A nanobody against replication factor A protein 3

A methionine on a helix sits in the middle of this site, its flexible, oily side chain surrounded by residues of the nanobody. It belongs to replication factor A protein 3 from Agaricomycetes fungi, and the sequence we use may cover just one domain. The structures we discuss are all computed, and each change in binding reflects how a structure prediction model rates that variant's interface, with nothing measured.

Here is the target: MSDNLSTRVNSHRLPNFIGRVVRLVGKTLKIEGKIATLEASDQGQVKVVLPEGQSLKGTFNEILGRVIDDTTIELMVGIDLGSNLDMQLVDDMVELTFKRRFKNMFS

And here is the starting nanobody: QVQLVESGGGLVQAGGSLRLSCAASGSISSAYTTGWYRQAPGKQRELVAAIFSDGYIVYADSVKGRFTLSRDNAKNTVYLQMNSLKPEDTAVYYCNVIREKSYWGQGTQVTVSS

Folding the sequences together gives this model.
């Protein structure tokens, strides 16, 4: 089984992944033109650049995309996570994945 | 709507094993996560283990190496194999599925006697 899974992040970890493809869960706060502003699981704001003809359909979405700067992701795929998501649970899971990822790098 | 039914809890002596099951009434293969939380008397509910939609699994440090999470997408069921059980594993274990919202089971009691 390949271990090519995209890293799950929250907003404060984005600067560490510039140029890489990540997964981030966020609540869409507004969409203005090609830019969606989302609140991530750790409550930080993230801008998502939407390709032509794409939009985010859910209130909560998982964003698969390339990190282009400290606070901005260029969307590749959006996954609708509905309207009633417990973001603290999401953030706990994201942070735990980094604990395991960090441990595997040193062990 | 997804309903979650836990089973497999019970009383076991320290060092023993239990296998918890959580059967879902709907698909869990596309869920953001499926997993288990637990809550001991007087403590906050804590994450035990979860599996993401792409198959990545995370464990709490306190159970790593002793517990194994697995998923059977055909049966819409997630399992928690708990080996080398300790009294501090005593808790109500809750199944949790995150899809379009958070779904919770009613919990199954695990009691580990010394």
């Amino acid at each position: 089984m390949s271990d090519n899974l995209s890293t799950r992040v929250n907003s404060h970890r984005l600067p560490n992944f510039i140029g890489r493809v990540v997964r981030l869960v966020g609540k869409t706060l507004k969409i203005e033109g090609k830019i969606a502003t989302l609140e991530a699981s750790d409550q930080g704001q993230v801008k998502v650049v939407l390709p032509e003809g794409q939009s985010l359909k859910g209130t909560f979405n998982e964003i698969l995309g390339r990190v282009i700067d400290d606070t901005t992701i260029e969307l590749m795929v959006g996954i609708d996570l509905g309207s009633n998501l417990d973001m603290q649970l999401v953030d706990d899971m994201v942070e735990l994945t980094f604990k395991r990822r960090f441990k595997n790098m040193f062990s | 709507q997804v309903q979650l039914v836990e089973s497999g809890g019970g009383l076991v002596q320290a060092g023993g094993s239990l296998r918890l099951s959580c059967a879902a009434s709907g698909s869990i293969s596309s869920a953001y996560t499926t997993g288990w939380y637990r809550q001991a008397p007087g403590k906050q509910r804590e994450l035990v283990a979860a599996i993401f939609s792409d198959g990545y699994i995370v464990y709490a440090d306190s159970v790593k190496g002793r517990f194994t999470l697995s998923r059977d997408n055909a049966k819409n069921t997630v399992y928690l194999q708990m080996n080398s059980l300790k009294p501090e594993d005593t808790a109500v274990y809750y199944c949790n599925v995150i899809r379009e919202k958070s779904y919770w089971g009613q919990g199954t009691q695990v009691t580990v006697s010394s």

We number residues sequentially along each chain, without an antibody numbering scheme. That methionine is the target's M93, and its helix also presents L89, V90, D92, L96, T97 and R100. Nearby lie the strand residues V25, E62 and L81, a loop carrying N84 and L85, and R8 from another loop.

At the start, the nanobody surrounds M93 with T33 from CDR1, A50 and F52 from CDR2, and Y37 and L47 from the framework. Its Y32 lies against the strands, its D54 forms a salt bridge with the target's R8, and its CDR3 meets N84 and L85. Every mutation is in the nanobody, and each step is made from the best design so far and compared with it.

Step 1. We begin with Y32L+I57W, and predicted affinity falls sharply. In CDR1, Y32 rests against the target's V25, E62, L81 and V90, while I57 in CDR2 only grazes the target's R100. The variant cannot be placed on the target with confidence, so we have no new contacts to read. Losing the tyrosine is the natural suspect, but this pair alone cannot tell us which mutation is responsible.

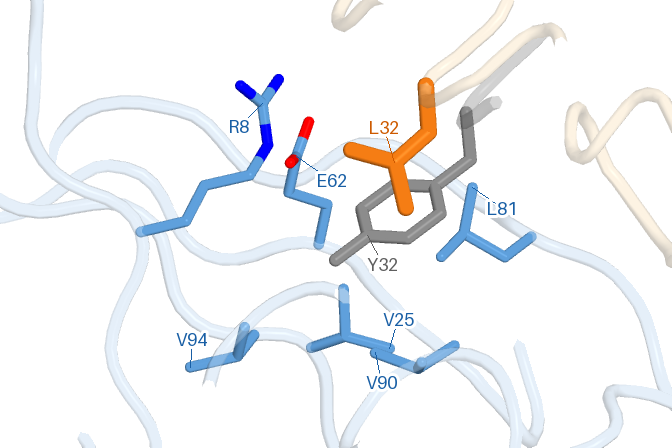
Y32L near the target's V25, E62, L81 and V90, with the old side chain in gray, the new one in orange and target residues in blue. Each close-up shows one of several predicted models, with close polar atoms joined by dashes; the text follows the consensus of the predictions, so the two can differ.

Step 2. Now take Y32L by itself. The modelled interaction again gets much weaker, and again there is no reliable pose. So this mutation is enough to cause the loss, and we learn little about I57W. Leucine is hydrophobic, but it is shorter than tyrosine and has no flat ring, so it probably cannot span the patch from the target's strands to V90 on the helix. We stay with the starting design.

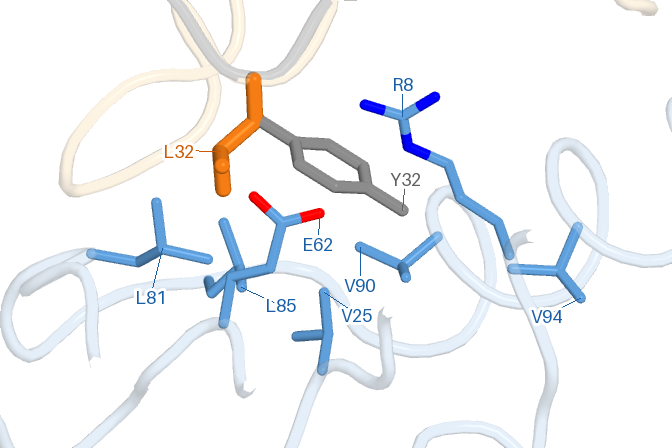
Y32L laid onto the earlier design's pose, among target residues including V25, E62, L81 and V90.

Step 3. T34S+K101G is predicted to improve binding. Position 34 in CDR1 has no consistent contact with the target as either threonine or serine. In CDR3, K101 leans on the target's N84, whereas G101 forms a hydrogen bond from its own backbone to the backbone of L81. Glycine has no side chain and can take conformations that other residues find difficult, which may let the two chains draw close. The contacts point to K101G, though T34S could help indirectly. We carry both forward in the new best design so far.

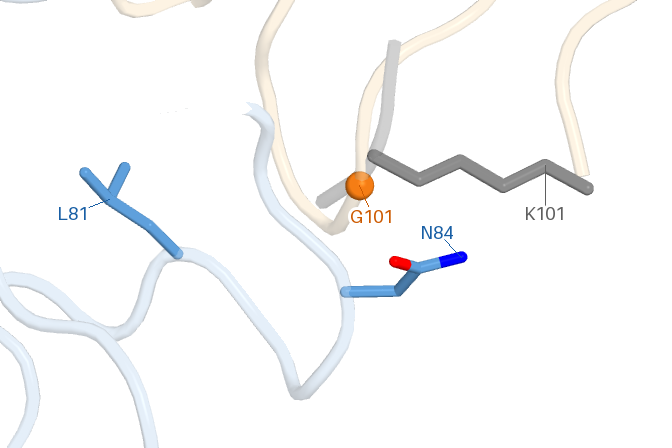
K101G beside the target's L81 and N84.

Step 4. With I98T, predicted affinity falls. I98 in CDR3 sits against the target's L85, and threonine only brushes L85 and L89. Both side chains are branched, but threonine is smaller and brings a hydroxyl to an oily surface, which plausibly explains the loss. Elsewhere, the nanobody's G101 switches its backbone bond from L81 to N84, and the backbone of I57 loses a hydrogen bond to the target's R100. We keep isoleucine.

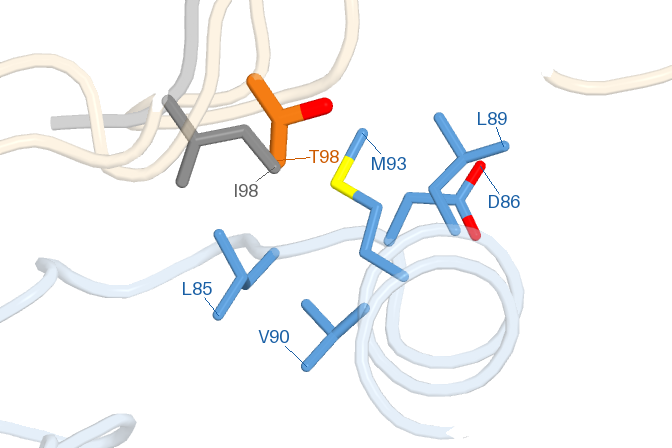
I98T with the target's L85, D86, L89, V90 and M93.

Step 5. The pair Y32A+D54H is predicted to be severely damaging. No trustworthy pose emerges, so we can only consider what is removed. Alanine strips away the ring that covers the target's V25, E62 and V90. Histidine at 54 in CDR2 takes away the negative charge that pairs with the target's R8. Given step 2, the missing tyrosine could account for everything, so the value of the salt bridge remains open. Neither mutation is kept.

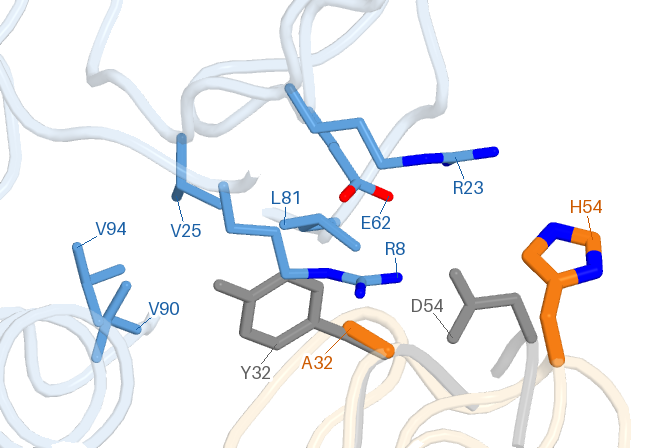
Y32A+D54H laid onto the earlier design's pose, with target residues including R8, R23, V25, E62 and V90.

Step 6. Y59F is predicted to be harmless, with no real gain either. This CDR2 residue lies at the fringe of the interface and makes only glancing contact with the target's L96, whether or not it carries a hydroxyl. That group seems to have no job in binding, and the best design so far keeps its tyrosine.

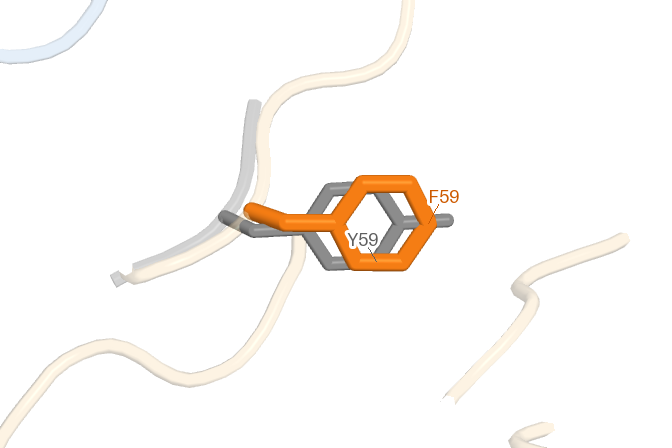
Y59F, with no target residue close enough to be drawn.

Step 7. Next is E100D, and the modelled interaction gets stronger. Both glutamate and aspartate at this CDR3 position just skim the target's D80, L81 and G82, so the contacts do not explain the gain. The charge is the same and the side chain is one carbon shorter. Perhaps that suits the shape of the loop next to G101, but this is conjecture. D100 joins the best design so far.

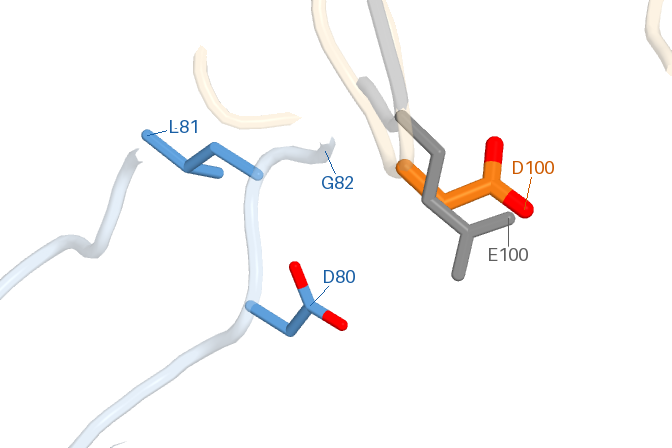
E100D alongside the target's D80, L81 and G82.

Step 8. Y56K+D100G is predicted to impair binding. In CDR2, lysine still lies against the target's T97, as the tyrosine does. In CDR3, glycine keeps the same faint contact with D80, L81 and G82. With the partners unchanged, we have little to go on. Lysine may be unwelcome near the target's positive R8 and R100, or a second consecutive glycine may leave CDR3 too floppy. We cannot separate the two, and we discard both.

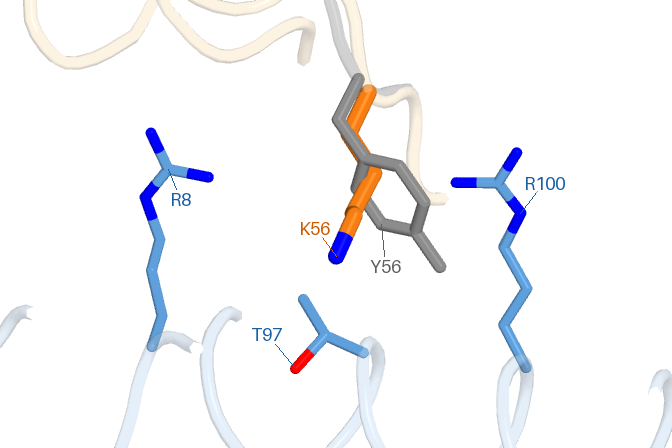
Y56K near the target's R8, T97 and R100.

Step 9. R99A is predicted to be tolerated, leaving binding about where it is. The arginine in CDR3 has only slight contact with the target's D80 and L81, and alanine is similarly marginal at L81, N84 and L85. Around it, the nanobody's Y37 gains contact with M93, I98 reaches L89, and D54 forms a salt bridge with R23, while Y32 loses L81. These shifts bring no net benefit. The long, charged side chain looks dispensable, but the best design so far is unchanged.

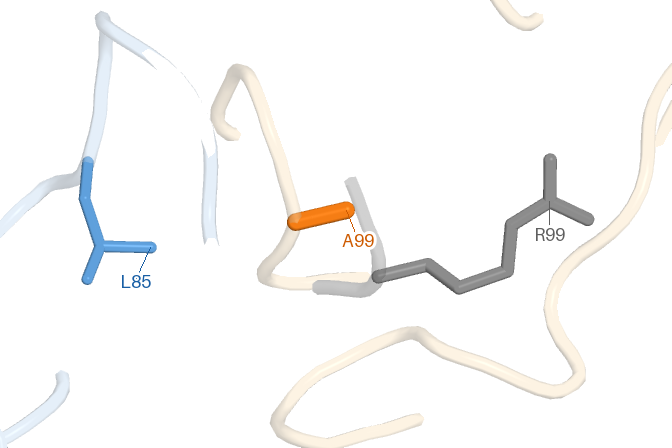
R99A next to the target's L85.

Step 10. With G101L, predicted affinity drops steeply. Leucine settles against the target's N84, much as the original lysine does, and the backbone hydrogen bond to L81 disappears. Two contacts appear elsewhere, the nanobody's Y37 with M93 and a salt bridge from its D61 to the target's K103, but they do not compensate. A side chain here seems to prevent the close approach of the two backbones, so glycine stays.

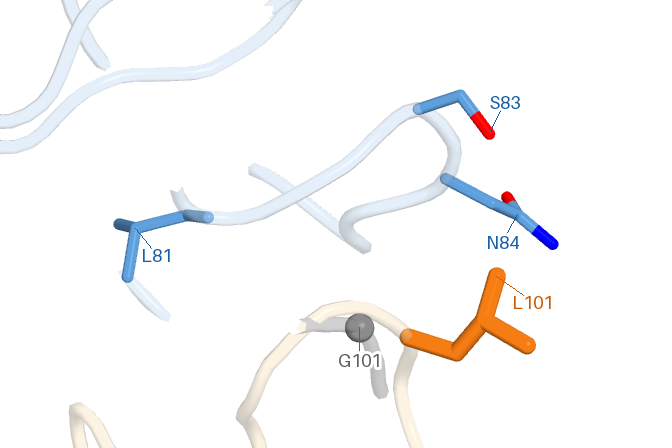
G101L with the target's L81, S83 and N84.

Step 11. V58N is predicted to be harmful. This CDR2 valine rests on L96 and T97 of the target's helix. Asparagine touches M93 and L96 and even hydrogen-bonds to T97. Meanwhile the nanobody's F52 loses contact with T97, and I98 picks up L89. Why would a new hydrogen bond fail to help? An amide has to shed water to lie against methionine and leucine, and one bond may not repay that cost. We retain valine.

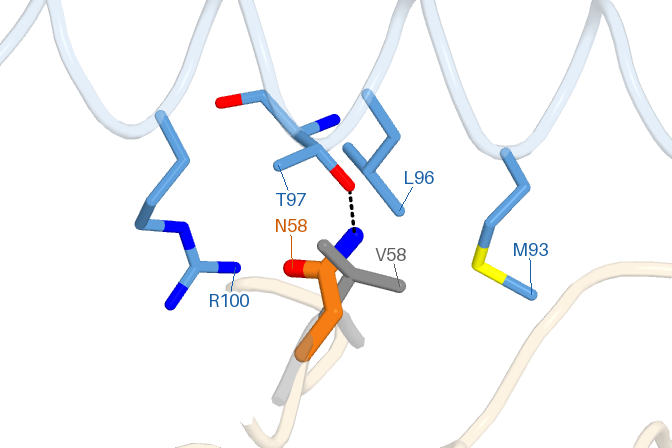
V58N against the target's M93, L96, T97 and R100.

Step 12. For F52Q+V58L, both in CDR2, the modelled interaction gets weaker. F52 contacts the target's R8 and T97. Glutamine stays against R8 and hydrogen-bonds to it, as does the neighbouring S53, but it gives up T97. Leucine at 58 keeps L96 and T97 and adds M93. However, three other nanobody residues lose partners: Y32 loses V90, L47 loses M93, and Y56 loses T97. The missing ring or the larger leucine may disturb the fit along the helix, and we cannot say which. Both are dropped.

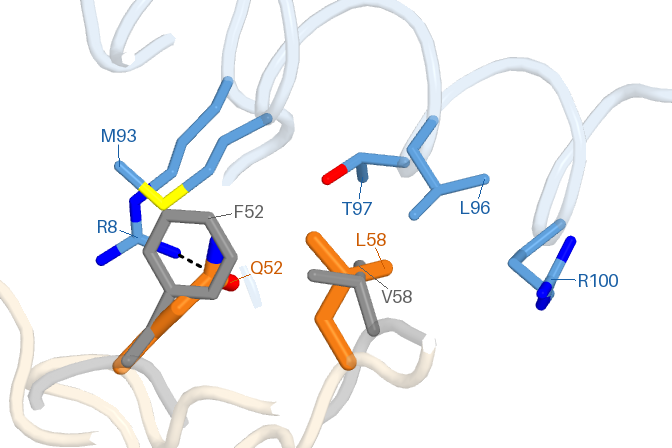
F52Q+V58L with the target's R8, M93, L96, T97 and R100.

Step 13. G101V is predicted to impair binding badly. The backbone bond to the target's L81 is lost, and valine finds no lasting contact in its place. Valine is smaller than leucine, but it branches right beside the backbone and restricts its shape. This fits the idea that the position needs the compactness or freedom of glycine, which we keep.

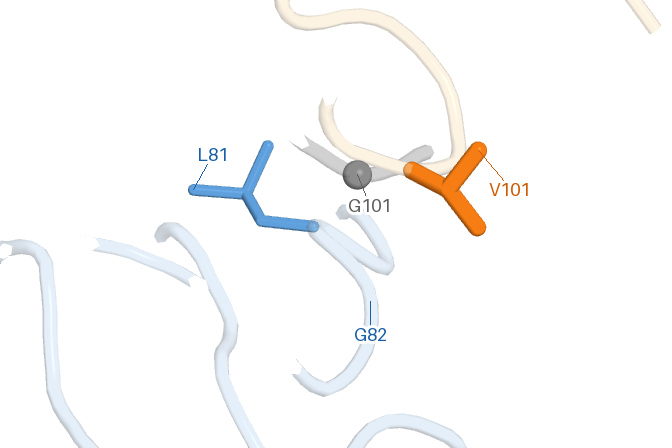
G101V near the target's L81 and G82.

Step 14. With Y32F+R99K, predicted affinity falls. Phenylalanine in CDR1 still covers the target's V25, E62 and L81, but no longer reaches V90. Lysine in CDR3 is as loosely engaged with D80 and L81 as arginine is. Since even alanine is tolerated at 99, the lost tyrosine hydroxyl is the likelier cause, although this pair does not isolate it. Keeping a ring does at least accompany a milder loss than we see with leucine at 32. Neither mutation goes forward.

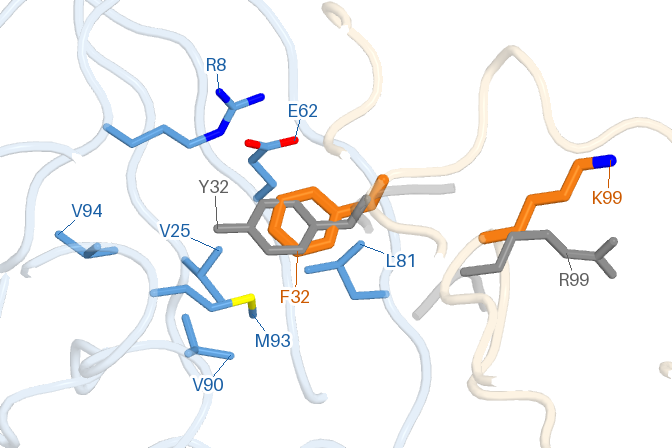
Y32F+R99K with target residues including V25, E62, L81 and V90.

Step 15. G101R makes the modelled interaction far weaker. Arginine makes only slight contact with the target's L81, and the backbone hydrogen bond is gone once more. Two hydrophobic side chains and a charged one now give the same result, which suggests a problem of space or backbone shape more than polarity. Glycine remains.

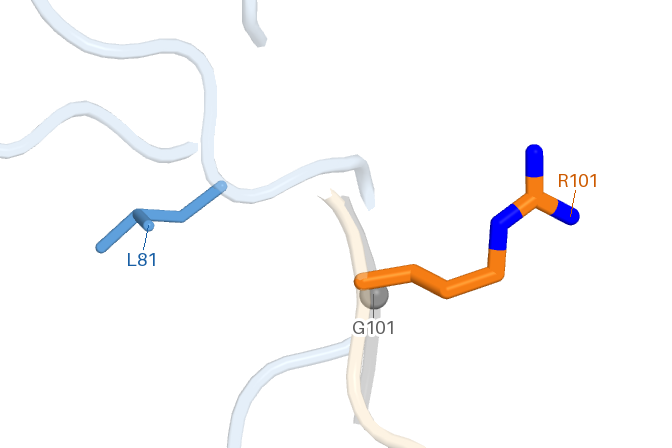
G101R beside the target's L81.

Step 16. T33A+R99A is predicted to be advantageous. In CDR1, T33 presses on the target's M93, and alanine only grazes it. In CDR3, the light contact at 99 moves from D80 and L81 to N84 and L85. Elsewhere, the nanobody's Y37 gains a hydrogen bond to D92, L47 comes to rest on D92, and I98 reaches L89, while Y32 lets go of L81. R99A alone makes no appreciable difference in step 9, so T33A appears to tip the balance, at least in its company. A smaller residue beside M93 may let the helix settle against the framework. We keep both.

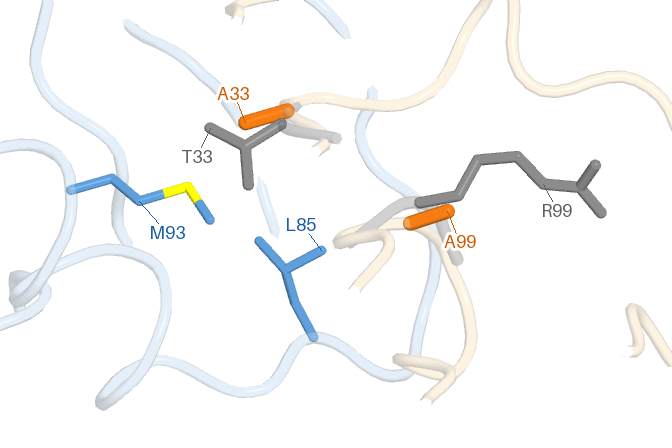
T33A+R99A near the target's L85 and M93, with the old binder laid onto the new pose.

That gives us the best design overall, carrying T33A+T34S+R99A+E100D+K101G. Its predicted binding is far stronger than that of the starting nanobody, and its interface is modelled with confidence.

Here is its sequence: QVQLVESGGGLVQAGGSLRLSCAASGSISSAYASGWYRQAPGKQRELVAAIFSDGYIVYADSVKGRFTLSRDNAKNTVYLQMNSLKPEDTAVYYCNVIADGSYWGQGTQVTVSS

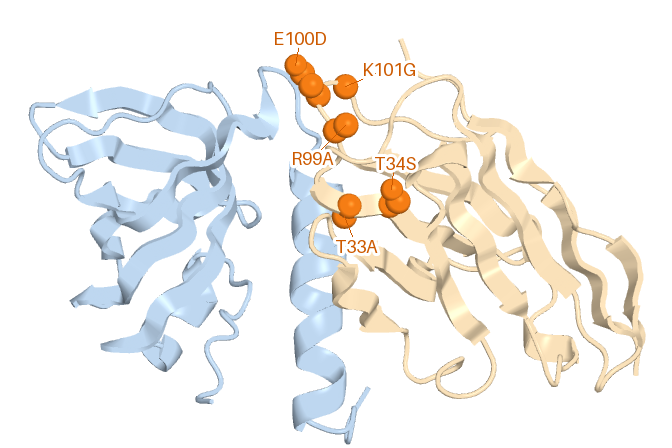
The whole final complex, with the target in pale blue, the binder in pale orange and the side chains that differ from the start as orange spheres.

So what does this target want from a binder? The predictions favor a largely hydrophobic cover for its helix. In the final model, the nanobody's L47, A50, F52 and I98 surround M93, V58 lies on L96 and T97, and Y37 and W104 meet L89. I98 also reaches L85, L89 and V90. At 32, against the target's V25 and V90, tyrosine does better than any variant that replaces it. Polar contacts border this core: Y37 with the target's D92, Y56 with its R100, and D54 with its R8, though no step tests these individually.

Along the target's stretch from L81 to N84, the predictions favor short residues in CDR3. Aspartate at 100 ends up against G82, hydrogen-bonded to the backbones of S83 and N84. Glycine at 101 makes a backbone bond, to L81 in earlier models and to N84 in the final one. Alanines at 33 and 99 are favored as a pair. The predictions argue against losing the ring at 32, placing a side chain at 101, and putting small polar residues in place of I98 or V58, even when that gains a hydrogen bond.